The target is a bacterial MarR family transcriptional regulator.

Target sequence: MNLRPMEVRDNTAVAQLIRTSLEEFGLDKPGTVYFDSHLDHLADYYQHQERAAYFVLEDEGQLVGCGGFAPVSDKIAELQKLYVTKNSRGKGYSSRLIKRIFQEARLAGYEQLYLETSTELVTAVAIYQHYGFTALQQPLSNAAGHPAMNIWMIKSLSSDE

Starting minibinder sequence: QNIMSIESLSEEELRVVGNFLLGQPEITPEIKKEARELYDKLSSDPEYKEIFAEILERLKKII

Computed backbone of the complex, before any changes:
Amino acid sequence: MNLRPMEVRDNTAVAQLIRTSLEEFGLDKPGTVYFDSHLDHLADYYQHQERAAYFVLEDEGQLVGCGGFAPVSDKIAELQKLYVTKNSRGKGYSSRLIKRIFQEARLAGYEQLYLETSTELVTAVAIYQHYGFTALQQPLSNAAGHPAMNIWMIKSLSSDE
Amino acid sequence: QNIMSIESLSEEELRVVGNFLLGQPEITPEIKKEARELYDKLSSDPEYKEIFAEILERLKKII
């Protein structure tokens, strides 16, 4: 497995992975990432944003996952656009990406990592709790919230995880 | 938006999800849906069917 920062050459494969993932969950609709204007140019998007980063995971030369972070405030980053392919056996792709995002966000000087998700994504909630996220009663005041998201979670990055 | 399916999870993570679903105080429609999906995933693989036998028995009671 090779986990690395996203490059411009990855734009097409990353966009395809995200679109395929959204289609499989029935989220290929207006108002989702599927129609995001930057979706085909994510490498440039993250490269031009200060204190942001996006990563790709390859297994045997195939893109199998992607994800990253961007600032919410000076000490808080948001975990963004985490997508992982299906596989017939649990190879820990999500774990590798999530742990790298924690490490890189901490090295970038953030103290907390924030995310938004939905009650309909119970598996994601369970996994985020496993990695030390806890639920908030409301979104962060400075975060650009999506109206459809109804679960907000936060994690301290001071742990060794 | 962040999307994570049970089909992307490690053996340890699958156990975490199973214990989470089985530990919920109430079985909502969302929990029942996820429990059925997990049940189908684990029961369709002969190796997982053996490894997760206890979790499968408990999931069967709520789906």
């Amino acid at each position: 497995m090779n986990l690395r920062p996203m490059e411009v050459r990855d734009n097409t494969a990353v966009a395809q992975l995200i679109r395929t993932s959204l289609e499989e969950f029935g989220l290929d609709k207006p108002g989702t990432v599927y129609f995001d204007s930057h979706l085909d140019h994510l490498a440039d998007y993250y490269q031009h944003q200060e204190r942001a980063a996006y990563f790709v995971l390859e297994d045997e030369g195939q893109l199998v996952g992607c994800g990253g972070f961007a600032p919410v405030s000076d000490k808080i980053a948001e975990l963004q656009k985490l997508y992982v392919t299906k596989n017939s056996r649990g190879k820990g792709y999500s774990s590798r990406l999530i742990k790298r995002i924690f490490q890189e966000a901490r090295l970038a000087g953030y103290e907390q990592l924030y995310l938004e998700t939905s009650t309909e994504l119970v598996t994601a909630v369970a996994i985020y709790q496993h990695y030390g996220f806890t639920a908030l009663q409301q979104p962060l005041s400075n975060a650009a919230g999506h109206p459809a998201m109804n679960i907000w979670m936060i994690k301290s990055l001071s742990s060794d995880e | 938006q962040n999307i994570m399916s049970i089909e992307s999870l490690s053996e340890e993570e699958l156990r975490v999800v199973g214990n989470f679903l089985l530990g919920q105080p109430e079985i909502t429609p969302e929990i029942k849906k996820e429990a059925r999906e997990l049940y189908d995933k684990l029961s369709s693989d002969p190796e997982y069917k053996e490894i997760f036998a206890e979790i499968l028995e408990r999931l069967k009671k709520i789906i």

All structures and binding outcomes here are computed predictions, not experimental measurements.

The first mutant carries Q1N, I3P and V17A, and its predicted affinity falls sharply. In the starting binder, Gln1 lies against target Thr32 and Val33, Ile3 touches target Leu22, Phe25 and Tyr83, and Val17 meets target Ile127. Ile3 also shares a backbone hydrogen bond with target Leu82, which proline, rigid and lacking an amide hydrogen, could disturb. The mutant cannot be placed reliably on the target, so this remains a guess. The starting design stays the parent sequence, the one on which new mutants are built.

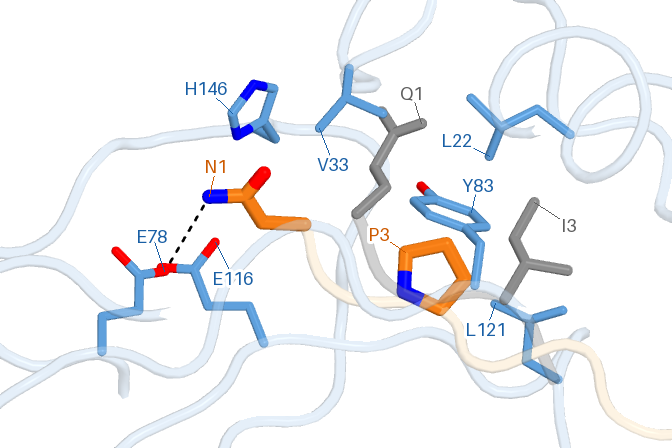
Q1N and I3P, with old side chains in gray, new ones in orange, and target residues including Leu22, Val33 and Tyr83 in blue. Each close-up shows one of several predicted models, with close polar atoms joined by dashes; a bond that most other predictions lack is treated as absent in the text.

The binder bearing K41Y is predicted to stick to the target better than the parent sequence. Lys41, in the binder's second helix, only grazes target Asn87 and Ser88, whereas tyrosine rests against target Arg89 and hydrogen-bonds to it. An aromatic ring suits arginine's flat charged group, which may outweigh the loss of binder Glu47's salt bridge to that residue. K41Y is carried forward.

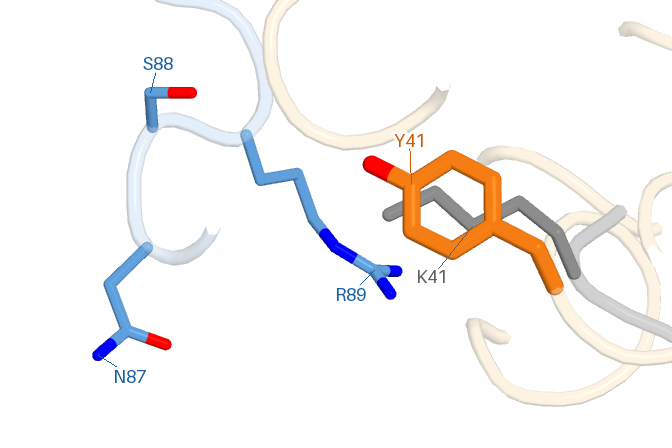
K41Y beside target Asn87, Ser88 and Arg89.

If the binder undergoes S10D, F20Y and G23S, its complex is expected to form more readily. Binder Asp10 edges toward target Ser95, Tyr20 keeps phenylalanine's contacts with target Val122 and Ala126, and position 23 stays off the interface. Binder Ile6 and Glu13 gain contacts with target Thr123 and Ser95, respectively. No replacement can be credited alone, and all three join the parent sequence.

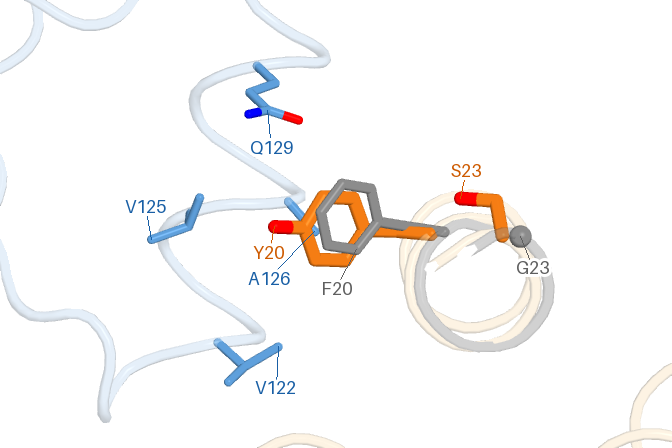
F20Y and G23S with target Val122, Val125, Ala126 and Gln129.

Against the parent sequence, the E7D mutant loses on predicted affinity. In the binder's N-terminal loop, the shorter acid still touches target Lys86, keeps its backbone hydrogen bond to target Ser88, and adds another to target Arg89. These contacts do not explain the loss.

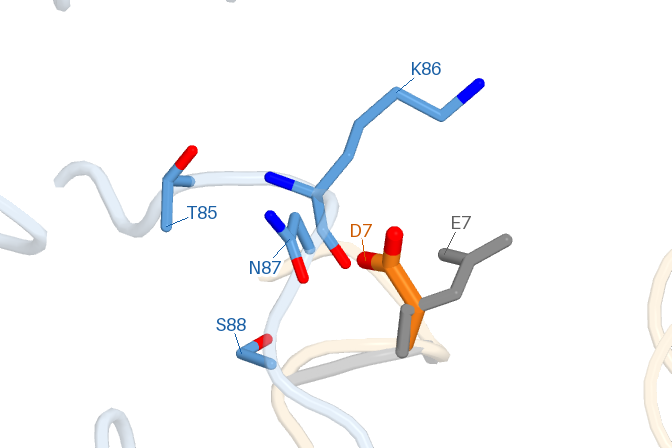
E7D near target Lys86, Asn87 and Ser88.

With D10S and Y41K, the binder is predicted to bind far less strongly. Both restore starting residues. Lys41 gives up tyrosine's light contact with target Arg89, Ser10 no longer reaches target Ser95, and binder Ser8 loses its backbone hydrogen bond to target Ser94. The earlier gain from K41Y alone suggests that removing the tyrosine accounts for part of the drop.

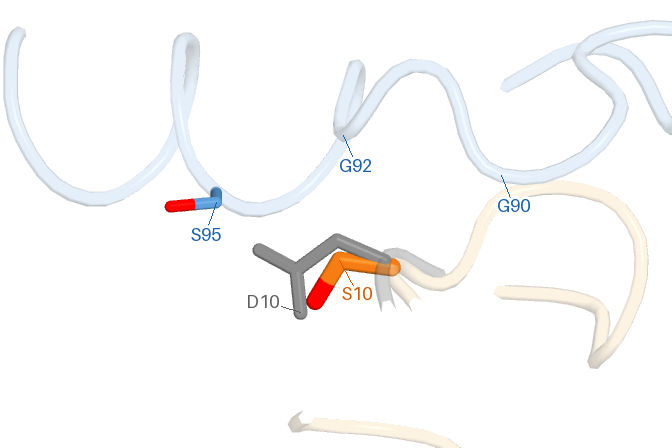
D10S near target Gly90, Gly92 and Ser95.

E34Y modifies the binder's second helix, and computed affinity falls. Glu34 touches target Val122 and hydrogen-bonds to target Thr123. Tyrosine touches both but bonds to the backbone of target Glu120 instead, and binder Ile6 loses contact with Thr123. Glutamate may be the better partner for that threonine's hydroxyl.

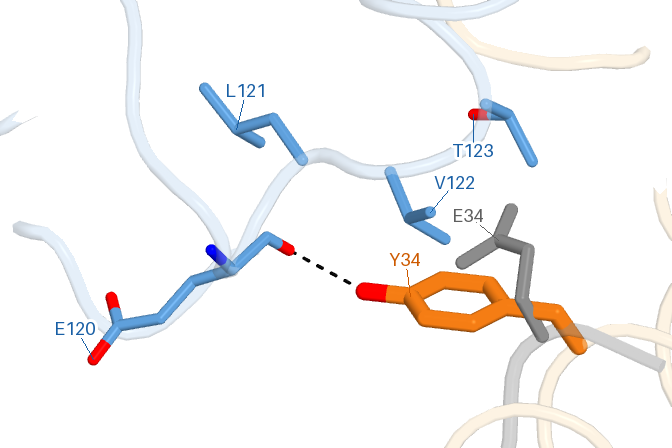
E34Y with target Glu120, Val122 and Thr123.

The mutant bearing E30A and R58Q holds the target better than the parent sequence in the prediction. Binder position 30, in the second helix, lies against target Glu120 before and after, so alanine plausibly relieves repulsion between the acids. Position 58, in the third helix, makes no lasting contact either way, although its contribution cannot be separated out. Both replacements are kept.

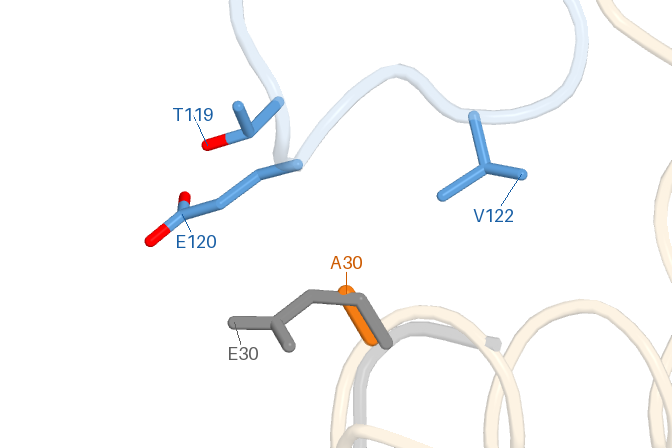
E30A beside target Thr119, Glu120 and Val122.

After I3F and I31A, the complex is expected to form less readily. Phe3 reaches the same target residues as isoleucine, but its binder neighbors Met4, Ser5 and Ile6 each lose a contact, as though the ring crowds the loop. Binder Ala31 also retains little of isoleucine's contact with target Val122. Either replacement could be responsible.

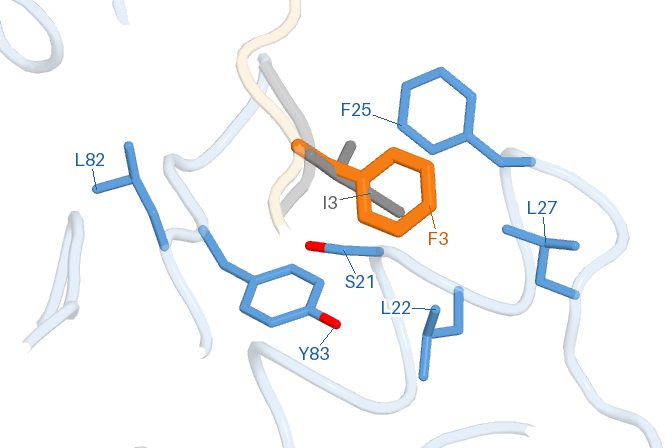
I3F among target Leu22, Phe25, Leu27 and Tyr83.

Compared with the parent sequence, the Q1V, E7K and L9F mutant loses on modelled affinity. Val1 shifts toward target Leu22 and Met149 and cannot supply glutamine's side-chain hydrogen bond to the backbone of target Val33. Lys7 now sets a positive charge beside target Lys86, while Phe9 keeps leucine's contact with target Ile127. Binder Asn2 also loses its hydrogen bond to target Leu79, suggesting a less well seated N-terminus.

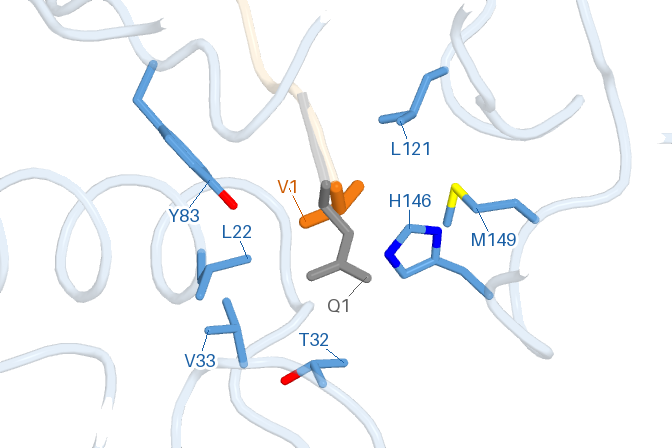
Q1V with target Leu22, Thr32, Val33 and Met149.

If the binder receives I6V, E7D and Y48A, it is predicted to bind less strongly. The smaller Val6 only brushes target Thr123, and Ala48, in the third helix, gives up tyrosine's contact with target Arg89. Lost packing may matter, but E7D is already unfavorable alone, so the cost of the other two is uncertain.

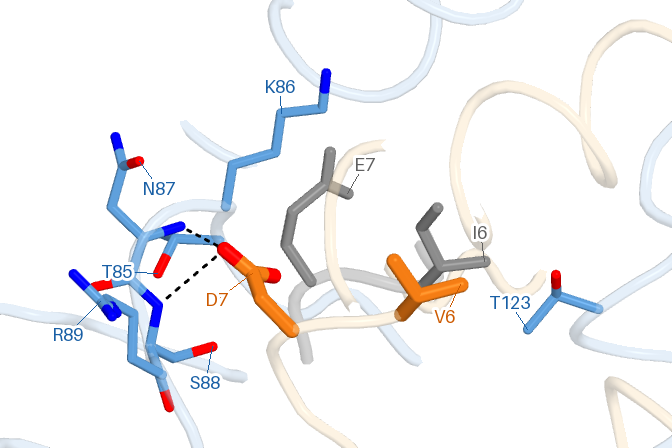
E7D and I6V with target Lys86, Asn87, Arg89 and Thr123.

Y20K and Y48Q together lower the binder's predicted affinity. Lys20 still lies against target Val122 and Ala126, and Gln48 still reaches target Arg89. Flexible polar chains may cover these surfaces less well than aromatic rings do. Binder Ile3, Met4 and Ile6 also lose contacts.

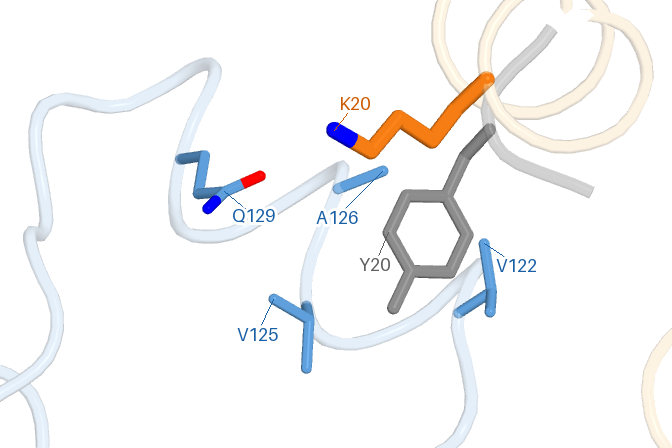
Y20K beside target Val122, Val125, Ala126 and Gln129.

The binder bearing I3Q, V16F and I31A is expected to stick far worse than the parent sequence. Gln3 keeps the backbone bond to target Leu82 but loses target Leu22 and Leu27, consistent with a polar group fitting poorly in a hydrophobic site. Phe16 extends from target His130 to Ala126 and Gln129, and Ala31 still touches target Val122. The wider reach at position 16 does not rescue the combination.

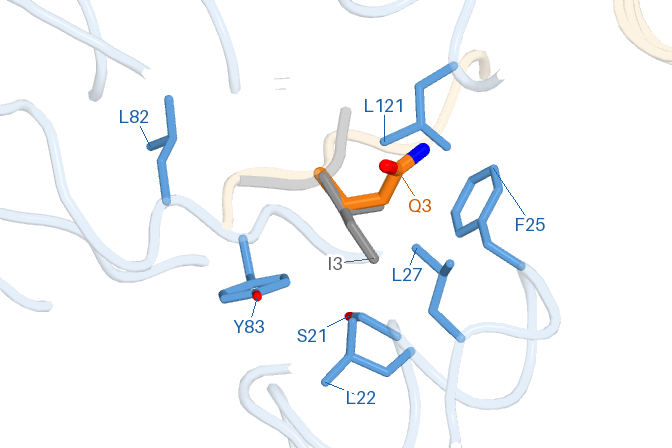
I3Q among target Leu22, Phe25, Leu27 and Tyr83.

With E7F and Y20F, the modelled complex forms less readily. Binder residue 7 leaves target Lys86 and Ser88 for target Ser94, Ala124, Ile127 and Tyr128, and binder Ser8 loses its backbone bond to Ser94. The new ring seems to pull the loop out of place as it buries itself. Phe20 retains tyrosine's contacts and adds target Thr123.

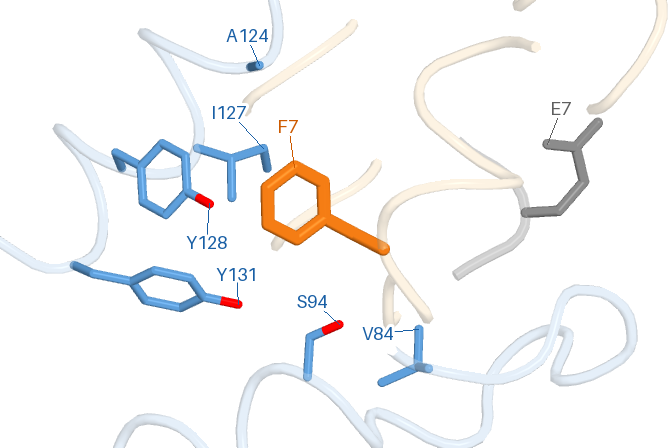
E7F, with the old binder laid onto the new pose, near target Ser94, Ala124, Ile127 and Tyr128.

Against the parent sequence, the A30L mutant loses on computed affinity. Alanine sits against target Glu120, whereas leucine meets target Val122, and binder Glu34 loses its hydrogen bond to target Thr123. The likely lesson is that hydrophobic bulk here disturbs a neighboring interaction.

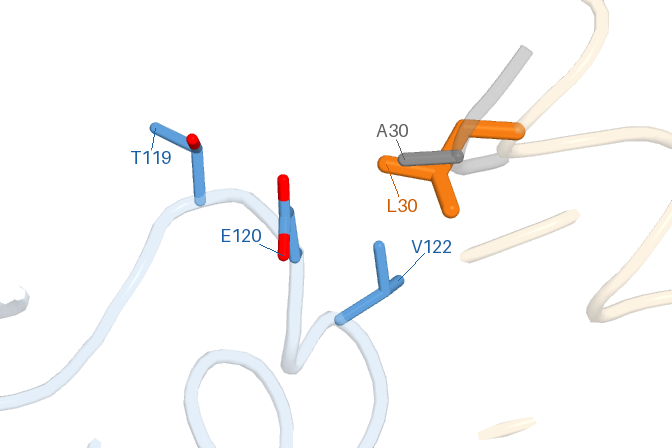
A30L beside target Thr119, Glu120 and Val122.

Given L9V, E13D and E47N, the binder is predicted to bind less strongly. Each replacement shortens a side chain. Val9 no longer reaches target Ile127, Asp13 loses target Ser95 and the hydrogen bond to target Tyr131, and Asn47 loses a faint contact with target Arg89. Reach appears to matter, since Asp13 loses partners despite keeping its charge, though the three effects cannot be separated.

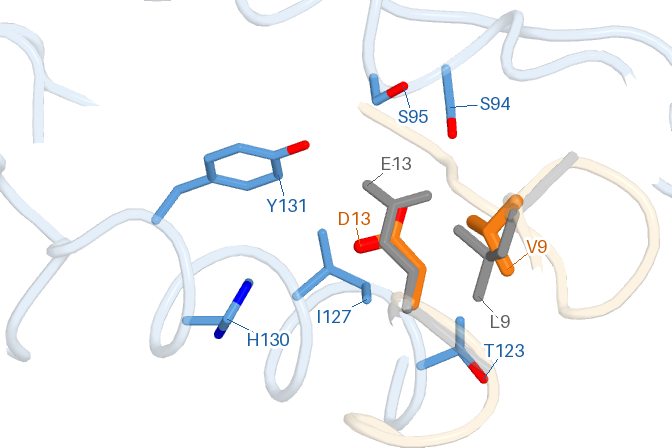
E13D and L9V with target Ser94, Ser95, Ile127 and Tyr131.

V17S modifies the binder's first helix, and predicted affinity drops steeply. Valine rests against target Ile127, while serine touches target Thr123 instead, and contacts shift as far away as binder Asn2, Ile3 and Ser5. Because this replacement comes alone, it suggests that Val17 is a hydrophobic anchor that helps position the rest of the interface.

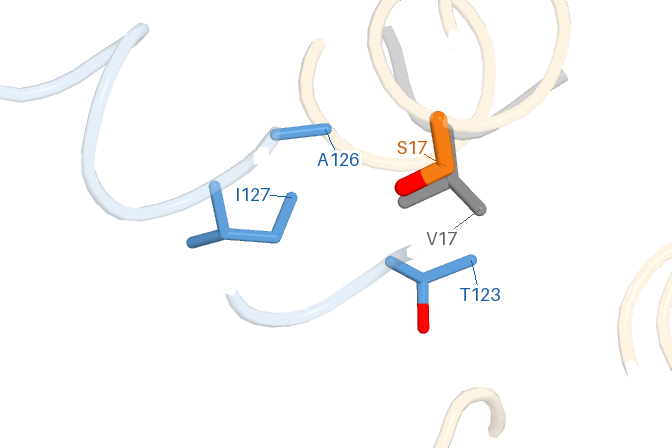
V17S near target Thr123, Ala126 and Ile127.

The binder bearing S8Y and V17A is predicted to hold the target far worse than the parent sequence. Tyr8 spreads along target Val84, Thr85 and Lys86 but lacks serine's backbone bond to target Ser94, and binder Glu7 moves near the like-charged target Glu24. Ala17 trades target Ile127 for Thr123, just as serine does, hinting that size matters here as well as hydrophobicity.

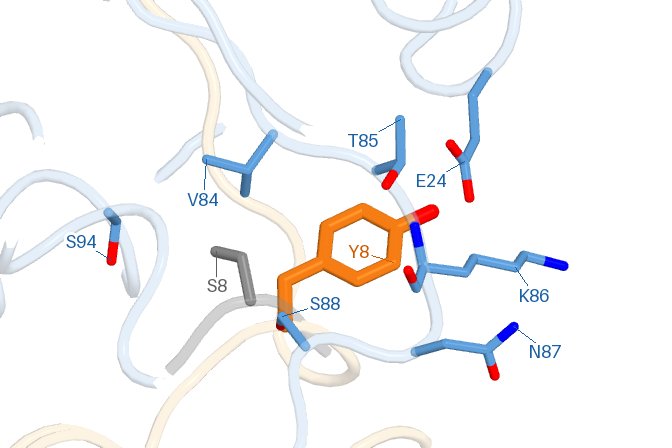
S8Y with target Glu24, Val84, Lys86 and Ser94.

If the binder undergoes I3M, E7L and V17T, its complex is expected to form far less readily. Met3 preserves isoleucine's contacts, while Leu7 loses the backbone bond to target Ser88 and only skims target Lys86 and Asn87. Thr17, although shaped like valine, also leaves target Ile127 for Thr123. Its hydroxyl may be unwelcome there, but this mutant does not isolate that effect.

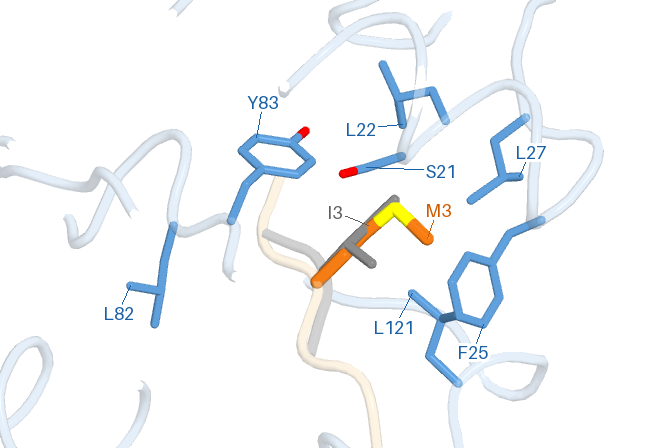
I3M among target Leu22, Phe25, Leu27 and Tyr83.

The best design overall carries S10D, F20Y, G23S, E30A, K41Y and R58Q. It is predicted to bind far better than the starting design, and its interface is modelled with confidence.

Final sequence: QNIMSIESLDEEELRVVGNYLLSQPEITPAIKKEARELYDYLSSDPEYKEIFAEILEQLKKII

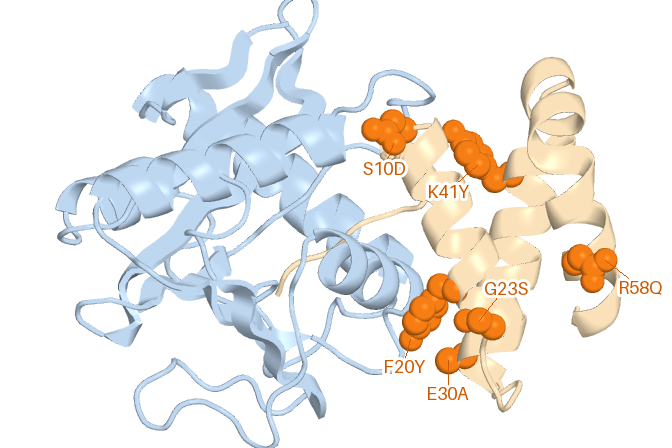
The whole final complex, with the target in pale blue, the binder in pale orange, and side chains that differ from the start as orange spheres.

The predictions favor a binder whose N-terminal loop follows the target's backbone. Binder Gln1 and Asn2 offer amide side chains to the main chain of target Val33, Leu79, Lys81 and Leu82, while binder Ile3, Glu7 and Ser8 bond through their own backbones. Hydrophobic side chains fill in around these bonds, with Ile3 against target Leu22, Phe25 and Leu27, and Met4, Leu9 and Val17 around target Ile127. The evidence is strongest for valine at position 17, as every mutant that replaces it fares far worse.

Farther out, the favored binder has glutamates at positions 13 and 34 to reach target Tyr131 and Thr123, an aromatic ring at 20 over target Val122 and Ala126, and a small neutral residue at 30 beside target Glu120. Binder Tyr41, Asp45 and Tyr48 gather around target Arg89. Several of these preferences rest on grouped replacements or on contacts alone, and so are tentative. The predictions argue against small or polar residues at binder position 17, bulky ones at 30 or 34, and shortening Glu7, and less firmly against new aromatic rings in the N-terminal loop.